Student: Which surface of the target does the binder cover?

Tutor: A patch of helices, strands and loops on an ArsR family transcriptional regulator from a Candidatus Bathyarchaeota archaeon. The binder is an antibody Fv, numbered sequentially along each chain. All structures and binding effects here come from computation, not measurement.

Student: The target sequence is: MRKKMNIDDLIMEVLREAGRPLTTVEIADMVLAKKEVCLDEIPLYLNRLEKTGLIVKKFDVKTKTYFWSLS

The starting design is: VH: EVQLVESGGGLVQPGGSLRLSCAASGFSISDYDIHWVRQAPGKGLEWVAYIILEEDATSYADSVKGRFTISADTSKNTAYLQMNSLRAEDTAVYYCARPDIGGTPTLAYWGQGTLVTVSS VL: DIQMTQSPSSLSASVGDRVTITCRASQSIASLLAWYQQKPGKAPKLLIYSASSLQSGVPSRFSGSRSGTDFTLTISSLQPEDFATYYCQQAAMMSPTFGQGTKVEIK

Co-folded model of the target and the binder:
Amino acid sequence: MRKKMNIDDLIMEVLREAGRPLTTVEIADMVLAKKEVCLDEIPLYLNRLEKTGLIVKKFDVKTKTYFWSLS
Amino acid sequence: EVQLVESGGGLVQPGGSLRLSCAASGFSISDYDIHWVRQAPGKGLEWVAYIILEEDATSYADSVKGRFTISADTSKNTAYLQMNSLRAEDTAVYYCARPDIGGTPTLAYWGQGTLVTVSS
Amino acid sequence: DIQMTQSPSSLSASVGDRVTITCRASQSIASLLAWYQQKPGKAPKLLIYSASSLQSGVPSRFSGSRSGTDFTLTISSLQPEDFATYYCQQAAMMSPTFGQGTKVEIK
């Protein structure tokens, strides 16, 4: 068996599979559902990915949450 | 070094108004969500309001909605809480706070607090 | 809104005791939970973010864990400086919600 995917790859995969913008909570739960370890810093990984331009964030004032999607 | 300093607290009669200030240093308030959190004497923490300048967004707890207004002056690097129609239950220490990572309200930095007493 | 139910409201313990405090969210918040310590007359101090990540400068006797919507703060060996009130807080929404607090007192 090859190594498990890292957190960045898991985030990108759940975003591709969803086909819609996801909240931080949705991403964290979907990454957990893949039974991968090390979920503690999902917000840190999301902000890092956003700075690279691979994902974008949009704030939703009604839900008071950020939504994340592929660039 | 990151600092937040609250001011403007004091004694006020019911129905009165006060404006609190949160002077920030070591960072730009344009880059982080700024929150007001209050604590009534002997009670727990209650979130009051946020301003997210990057998103042009403000929000309020139901207990203060329509009476309190959060704002900011970026040229002074200062956030404000205008409190109108004050009630006895608004008596509290008011803290301003910001997170370590913007967009995640894990409040890593707090001011010392300013006391607001609403009493006849 | 997301409600945070914290227990117990207070506890008495001796120096050296293992102390656990629990917090339950009314809906999924993933691991987006923070723990704060507050001493009388002081602002809250962030201890733990993302349910289990220790804030810089916080002693390693503090730890956090998650099981579903149940969260636990543990102090493995209580020290005199740990007598304080502890709050959990959900960080899933930009409008956070706090638990009601747990006062840890010296026996």
């Amino acid at each position: 068996m090859r190594k498990k995917m890292n957190i960045d790859d898991l985030i990108m995969e759940v975003l591709r599979e969803a086909g819609r913008p996801l909240t931080t909570v949705e991403i964290a739960d979907m990454v957990l559902a893949k039974k991968e370890v090390c979920l503690d810093e999902i917000p840190l990984y999301l902000n890092r990915l956003e700075k690279t331009g691979l994902i974008v964030k949009k704030f939703d004032v009604k839900t008071k949450t950020y939504f994340w999607s592929l660039s | 070094e990151v600092q937040l300093v609250e001011s403007g607290g004091g004694l006020v009669q019911p129905g009165g108004s006060l404006r609190l200030s949160c002077a920030a240093s070591g960072f730009s308030i344009s880059d982080y969500d700024i929150h007001w959190v209050r604590q009534a004497p002997g009670k727990g923490l209650e979130w009051v309001a946020y301003i997210i300048l990057e998103e042009d967004a403000t929000s309020y707890a139901d207990s203060v909605k329509g009476r309190f207004t959060i704002s900011a002056d970026t040229s002074k690097n200062t956030a404000y809480l205008q409190m109108n129609s004050l009630r006895a239950e608004d008596t509290a220490v008011y803290y301003c706070a910001r997170p370590d990572i913007g967009g995640t309200p894990t409040l890593a930095y707090w001011g010392q607090g300013t006391l607001v007493t609403v009493s006849s | 809104d997301i409600q945070m139910t914290q227990s117990p409201s207070s506890l008495s313990a001796s120096v050296g005791d293992r102390v656990t405090i629990t917090c339950r969210a009314s809906q999924s918040i993933a691991s987006l939970l923070a723990w704060y310590q507050q001493k009388p007359g002081k602002a809250p101090k962030l201890l733990i973010y993302s349910a289990s990540s220790l804030q810089s400068g916080v002693p390693s006797r503090f730890s956090g864990s998650r099981s579903g919507t149940d969260f636990t703060l543990t102090i493995s060996s209580l020290q005199p400086e740990d007598f304080a009130t502890y709050y959990c807080q959900q960080a899933a929404m930009m409008s956070p919600t706090f638990g009601q607090g747990t006062k840890v007192e010296i026996k």

What does heavy-chain p.Ile52Lys, in CDR-H2, do?

Tutor: It comes out behind in the prediction, so the starting design remains our reference. Ile52 rests against target Phe59, whereas the lysine variant has no reliable modelled placement. A charge probably suits that greasy contact poorly.

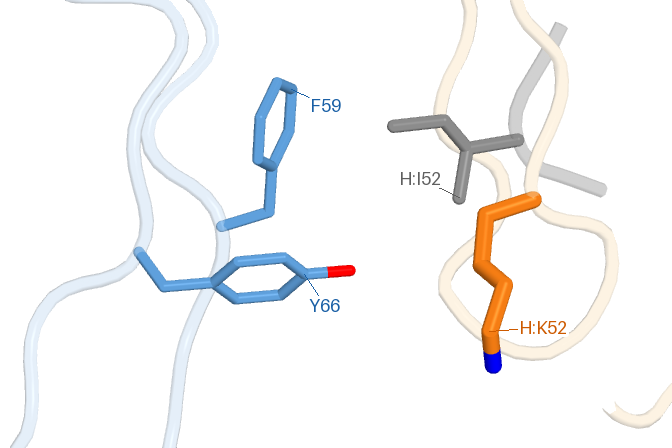
Heavy-chain p.Ile52Lys near target Phe59 and Tyr66, with the old side chain gray, the new one orange and target residues blue. Throughout, dashed lines are the polar contacts of just the one model drawn; the text counts only contacts that most of the models share.

Student: And heavy-chain p.Gly103Glu, in CDR-H3?

Tutor: A predicted gain, and it becomes the reference. Glycine only grazes target Tyr66. Glutamate lies against the target's Tyr66 and Trp68, forms a salt bridge with Lys57 and hydrogen-bonds to Asn47. These contacts apparently outweigh repulsion from nearby target Glu50.

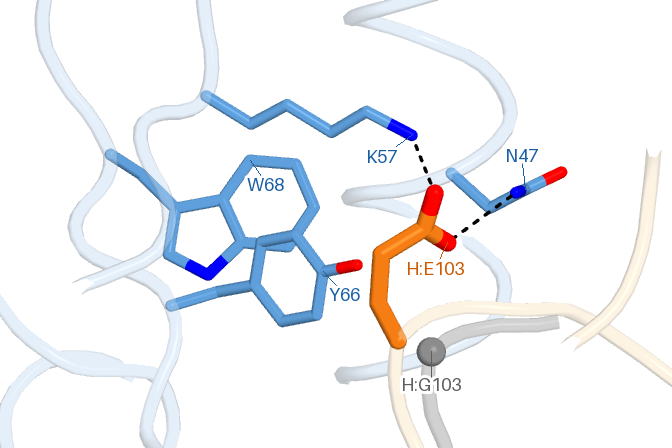
Heavy-chain p.Gly103Glu with target Asn47, Lys57, Tyr66 and Trp68.

Student: How does heavy-chain p.Ser59Pro, in CDR-H2, fare?

Tutor: Predicted binding is weaker. Serine hydrogen-bonds to target Lys64, while proline has no hydroxyl and makes no lasting target contact. Losing that bond is the likely cost.

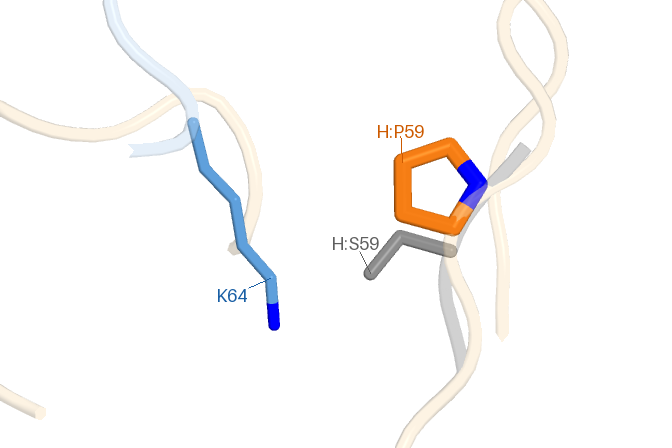
Heavy-chain p.Ser59Pro with target Lys64.

Student: What about light-chain p.Ser53Leu, in CDR-L2?

Tutor: The prediction is about level, so the reference stays. Leucine presses against target Asp40 and Glu41, which serine only brushes, but light-chain Tyr49 loses its hold on Glu41. The effects may cancel.

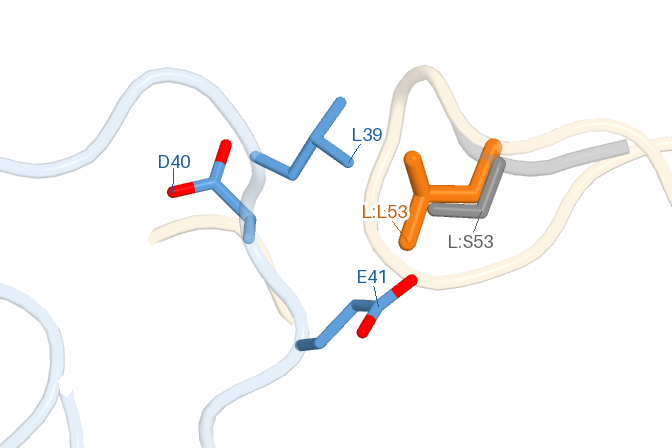
Light-chain p.Ser53Leu with target Leu39, Asp40 and Glu41.

Student: And light-chain p.Ala30Tyr, in CDR-L1?

Tutor: It underperforms in silico. Alanine sits against target Val25; tyrosine instead reaches the target's Ala28, Leu32 and Leu39. Meanwhile, light-chain Ser28 and Arg66 lose their hydrogen bond and salt bridge to target Asp29, and light-chain Leu32 leaves Val25. The ring seems to displace its neighbours.

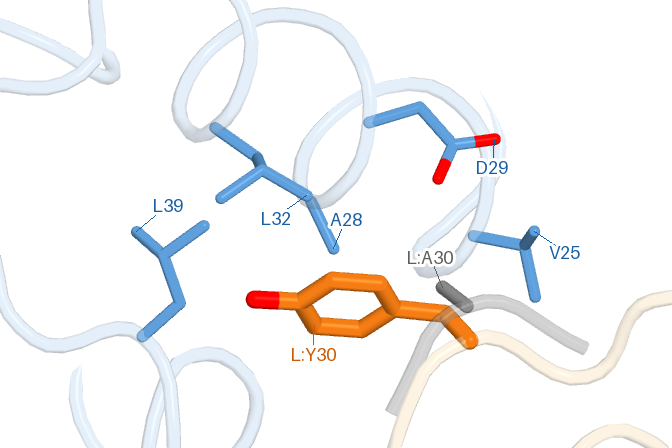
Light-chain p.Ala30Tyr with target Val25, Ala28, Asp29, Leu32 and Leu39.

Student: What happens with light-chain p.Tyr49Lys, in the framework?

Tutor: It comes out ahead in the prediction and is carried forward. A salt bridge to target Glu41 replaces tyrosine's hydrogen bond, and light-chain Ser50 and Ser53 settle against Glu41 too. Pairing the charges seems worth more than the contacts that light-chain Ser50 and Ser52 lose with target Asp40.

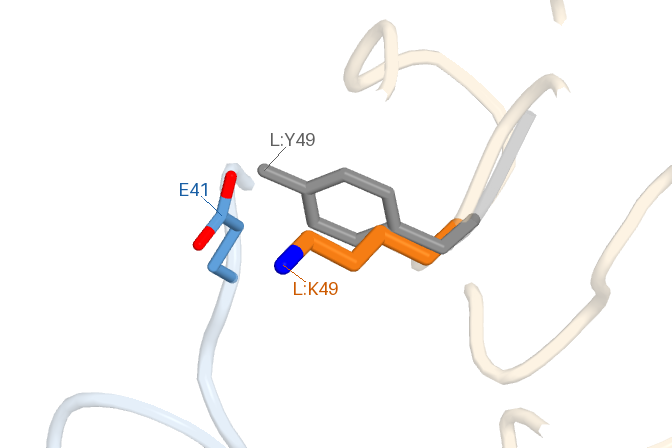
Light-chain p.Tyr49Lys with target Glu41.

Student: How about heavy-chain p.Ile52Leu?

Tutor: A predicted loss. Leucine keeps the contact with target Phe59 and adds Tyr66, but heavy-chain Glu55 loses its hydrogen bond to that tyrosine, and light-chain Lys49 loses its salt bridge. Isoleucine's branching may matter as well as its hydrophobicity.

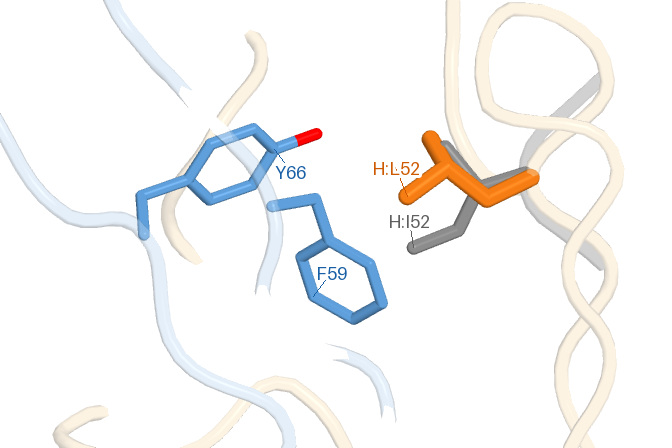
Heavy-chain p.Ile52Leu with target Phe59 and Tyr66.

Student: And heavy-chain p.Ile101Tyr, in CDR-H3?

Tutor: Predicted binding is stronger, making this the reference. Isoleucine lies against target Pro43, Leu44 and Asn47. Tyrosine keeps those contacts and adds hydrogen bonds to target Glu41 and the backbone of Leu44. A ring with a polar tip seems to match this mixed surface.

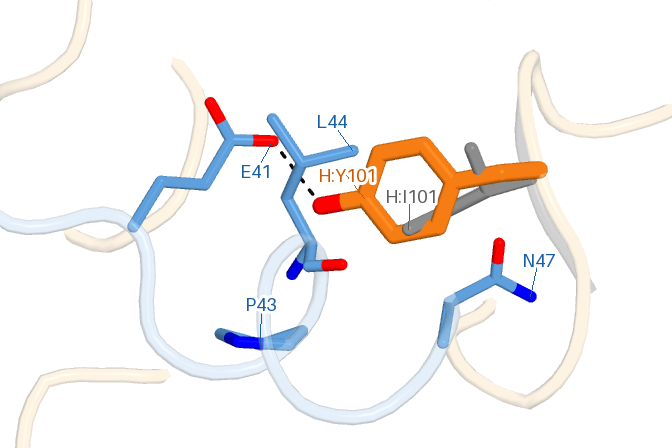
Heavy-chain p.Ile101Tyr with target Glu41, Pro43, Leu44 and Asn47.

Student: What does heavy-chain p.Tyr101Trp do?

Tutor: It falls behind in the prediction. Tryptophan still touches target Leu44 and Asn47, but gives up Glu41, Pro43 and tyrosine's hydrogen bonds. Aromatic bulk alone appears insufficient.

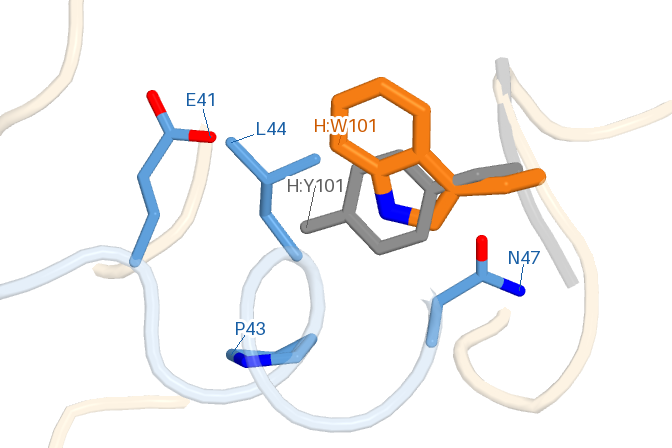
Heavy-chain p.Tyr101Trp with target Glu41, Pro43, Leu44 and Asn47.

Student: And light-chain p.Met94Trp, in CDR-L3?

Tutor: A large predicted loss. Both residues nestle against target Phe59, Lys64 and Tyr66 and bond backbone to backbone with Lys64, so local contacts don't explain it. Elsewhere, heavy-chain Glu54 loses its salt bridge to target Lys57, and heavy-chain Tyr101 its bond to target Leu44. Perhaps the rigid ring shifts the whole fit.

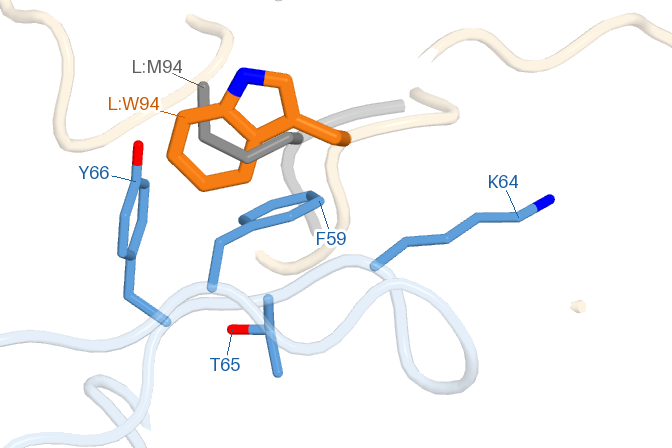
Light-chain p.Met94Trp with target Phe59, Lys64, Thr65 and Tyr66.

Student: How does light-chain p.Ser52Glu, in CDR-L2, compare?

Tutor: Predicted binding is essentially unchanged, and the swap is not kept. Glutamate leans on target Leu39, which serine hardly reaches, but finds no partner for its charge.

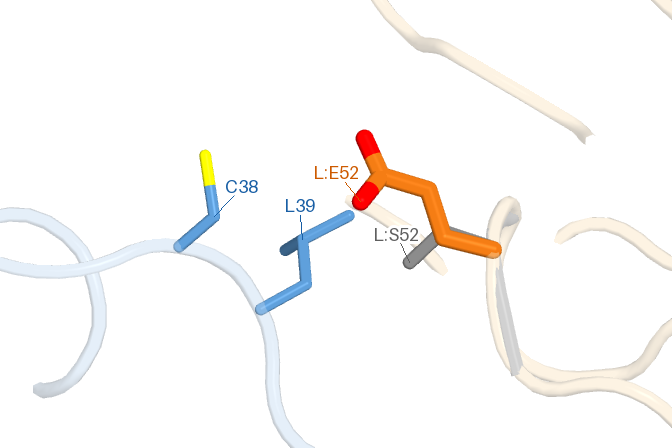
Light-chain p.Ser52Glu with target Cys38 and Leu39.

Student: And light-chain p.Ser53Phe?

Tutor: It ties with the reference in silico and is set aside. Serine by now hydrogen-bonds to target Glu41; phenylalanine trades that for packing along the target's Leu39, Asp40 and Glu41. As with leucine, more hydrophobic contact here brings no evident benefit.

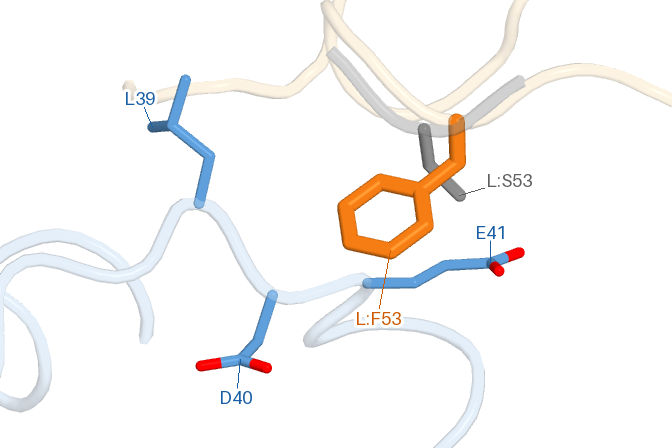
Light-chain p.Ser53Phe with target Leu39, Asp40 and Glu41.

Student: What about light-chain p.Leu32Arg, in CDR-L1?

Tutor: It comes out far behind in the prediction. Leucine covers target Thr24, Val25 and Pro43, while the arginine variant cannot be positioned with confidence. That largely nonpolar patch probably resists a long, charged side chain.

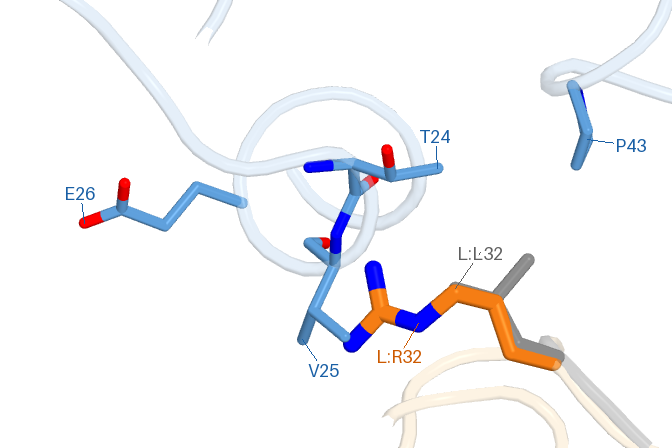
Light-chain p.Leu32Arg, overlaid on the reference's pose, with target Thr24, Val25, Glu26 and Pro43.

Student: And heavy-chain p.Tyr101Asp?

Tutor: Predicted binding is much weaker. Tyrosine's packing and hydrogen bonds vanish, and aspartate holds no stable target contact. It is probably too short, and its charge may be repelled by target Glu41.

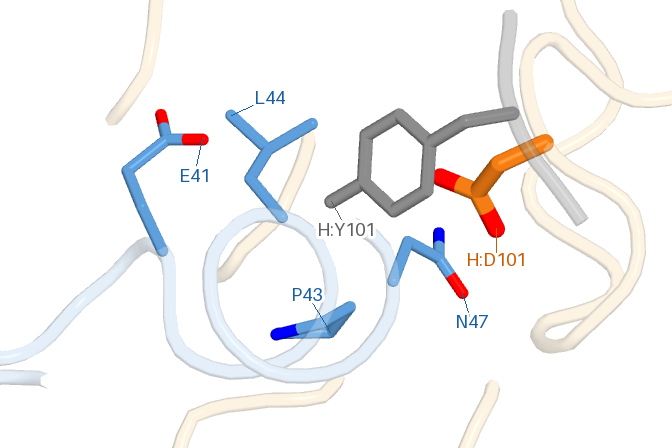
Heavy-chain p.Tyr101Asp with target Glu41, Pro43, Leu44 and Asn47.

Student: What does heavy-chain p.Tyr50Phe, in CDR-H2, do?

Tutor: It outperforms the reference in silico and is kept. Tyrosine only skims target Phe59 and Lys64. Phenylalanine packs against Phe59, and heavy-chain Ser59 now rests against target Lys64 as well as bonding to it. Removing the hydroxyl may let the ring sit closer.

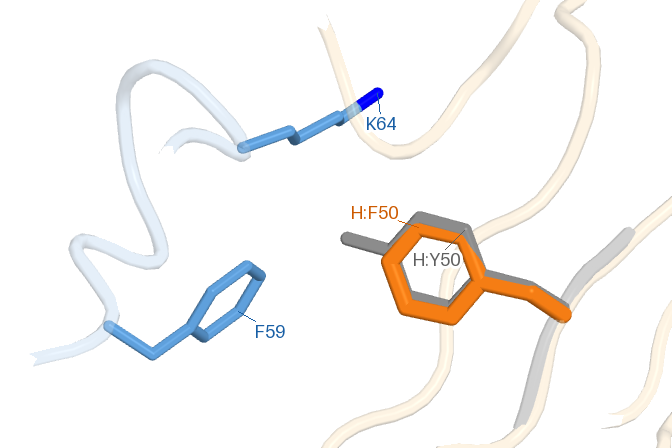
Heavy-chain p.Tyr50Phe with target Phe59 and Lys64.

Student: Which design is best overall?

Tutor: The one combining heavy-chain p.Tyr50Phe, p.Ile101Tyr and p.Gly103Glu with light-chain p.Tyr49Lys. It is far ahead of the start in the prediction, with a confidently modelled interface.

Its sequence is: VH: EVQLVESGGGLVQPGGSLRLSCAASGFSISDYDIHWVRQAPGKGLEWVAFIILEEDATSYADSVKGRFTISADTSKNTAYLQMNSLRAEDTAVYYCARPDYGETPTLAYWGQGTLVTVSS VL: DIQMTQSPSSLSASVGDRVTITCRASQSIASLLAWYQQKPGKAPKLLIKSASSLQSGVPSRFSGSRSGTDFTLTISSLQPEDFATYYCQQAAMMSPTFGQGTKVEIK

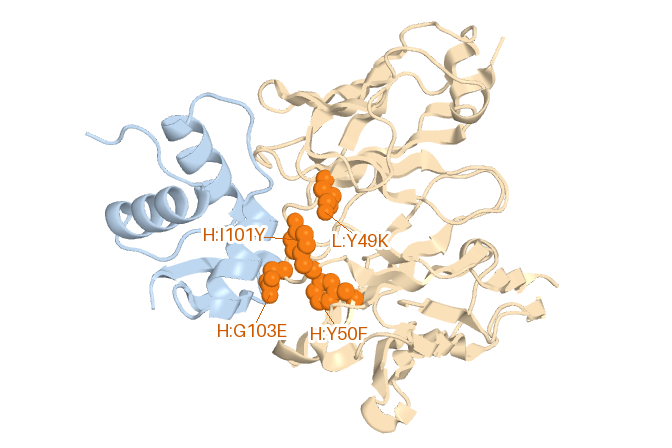
The final complex, with the target pale blue, the binder pale orange and side chains that differ from the start as orange spheres.

Student: So what does this target want from a binder?

Tutor: The predictions favor well-fitted nonpolar side chains on its nonpolar patches: heavy-chain Phe50 and Ile52 and light-chain Met94 around target Phe59, and light-chain Ala30 and Leu32 over target Val25. They favor opposite charges at its charged sites: heavy-chain Glu54 and Glu103 for target Lys57, light-chain Lys49 for target Glu41, and light-chain Arg66 for target Asp29. Heavy-chain Tyr101 supplies both packing and hydrogen bonds around target Leu44, while heavy-chain Ser59 provides a hydroxyl for target Lys64.

Light-chain positions 52 and 53 tolerate the swaps tried without a predicted gain. The predictions argue against positive charge at heavy-chain 52 or light-chain 32, aspartate or tryptophan at heavy-chain 101, proline at heavy-chain 59, and bulky rings at light-chain 30 or 94.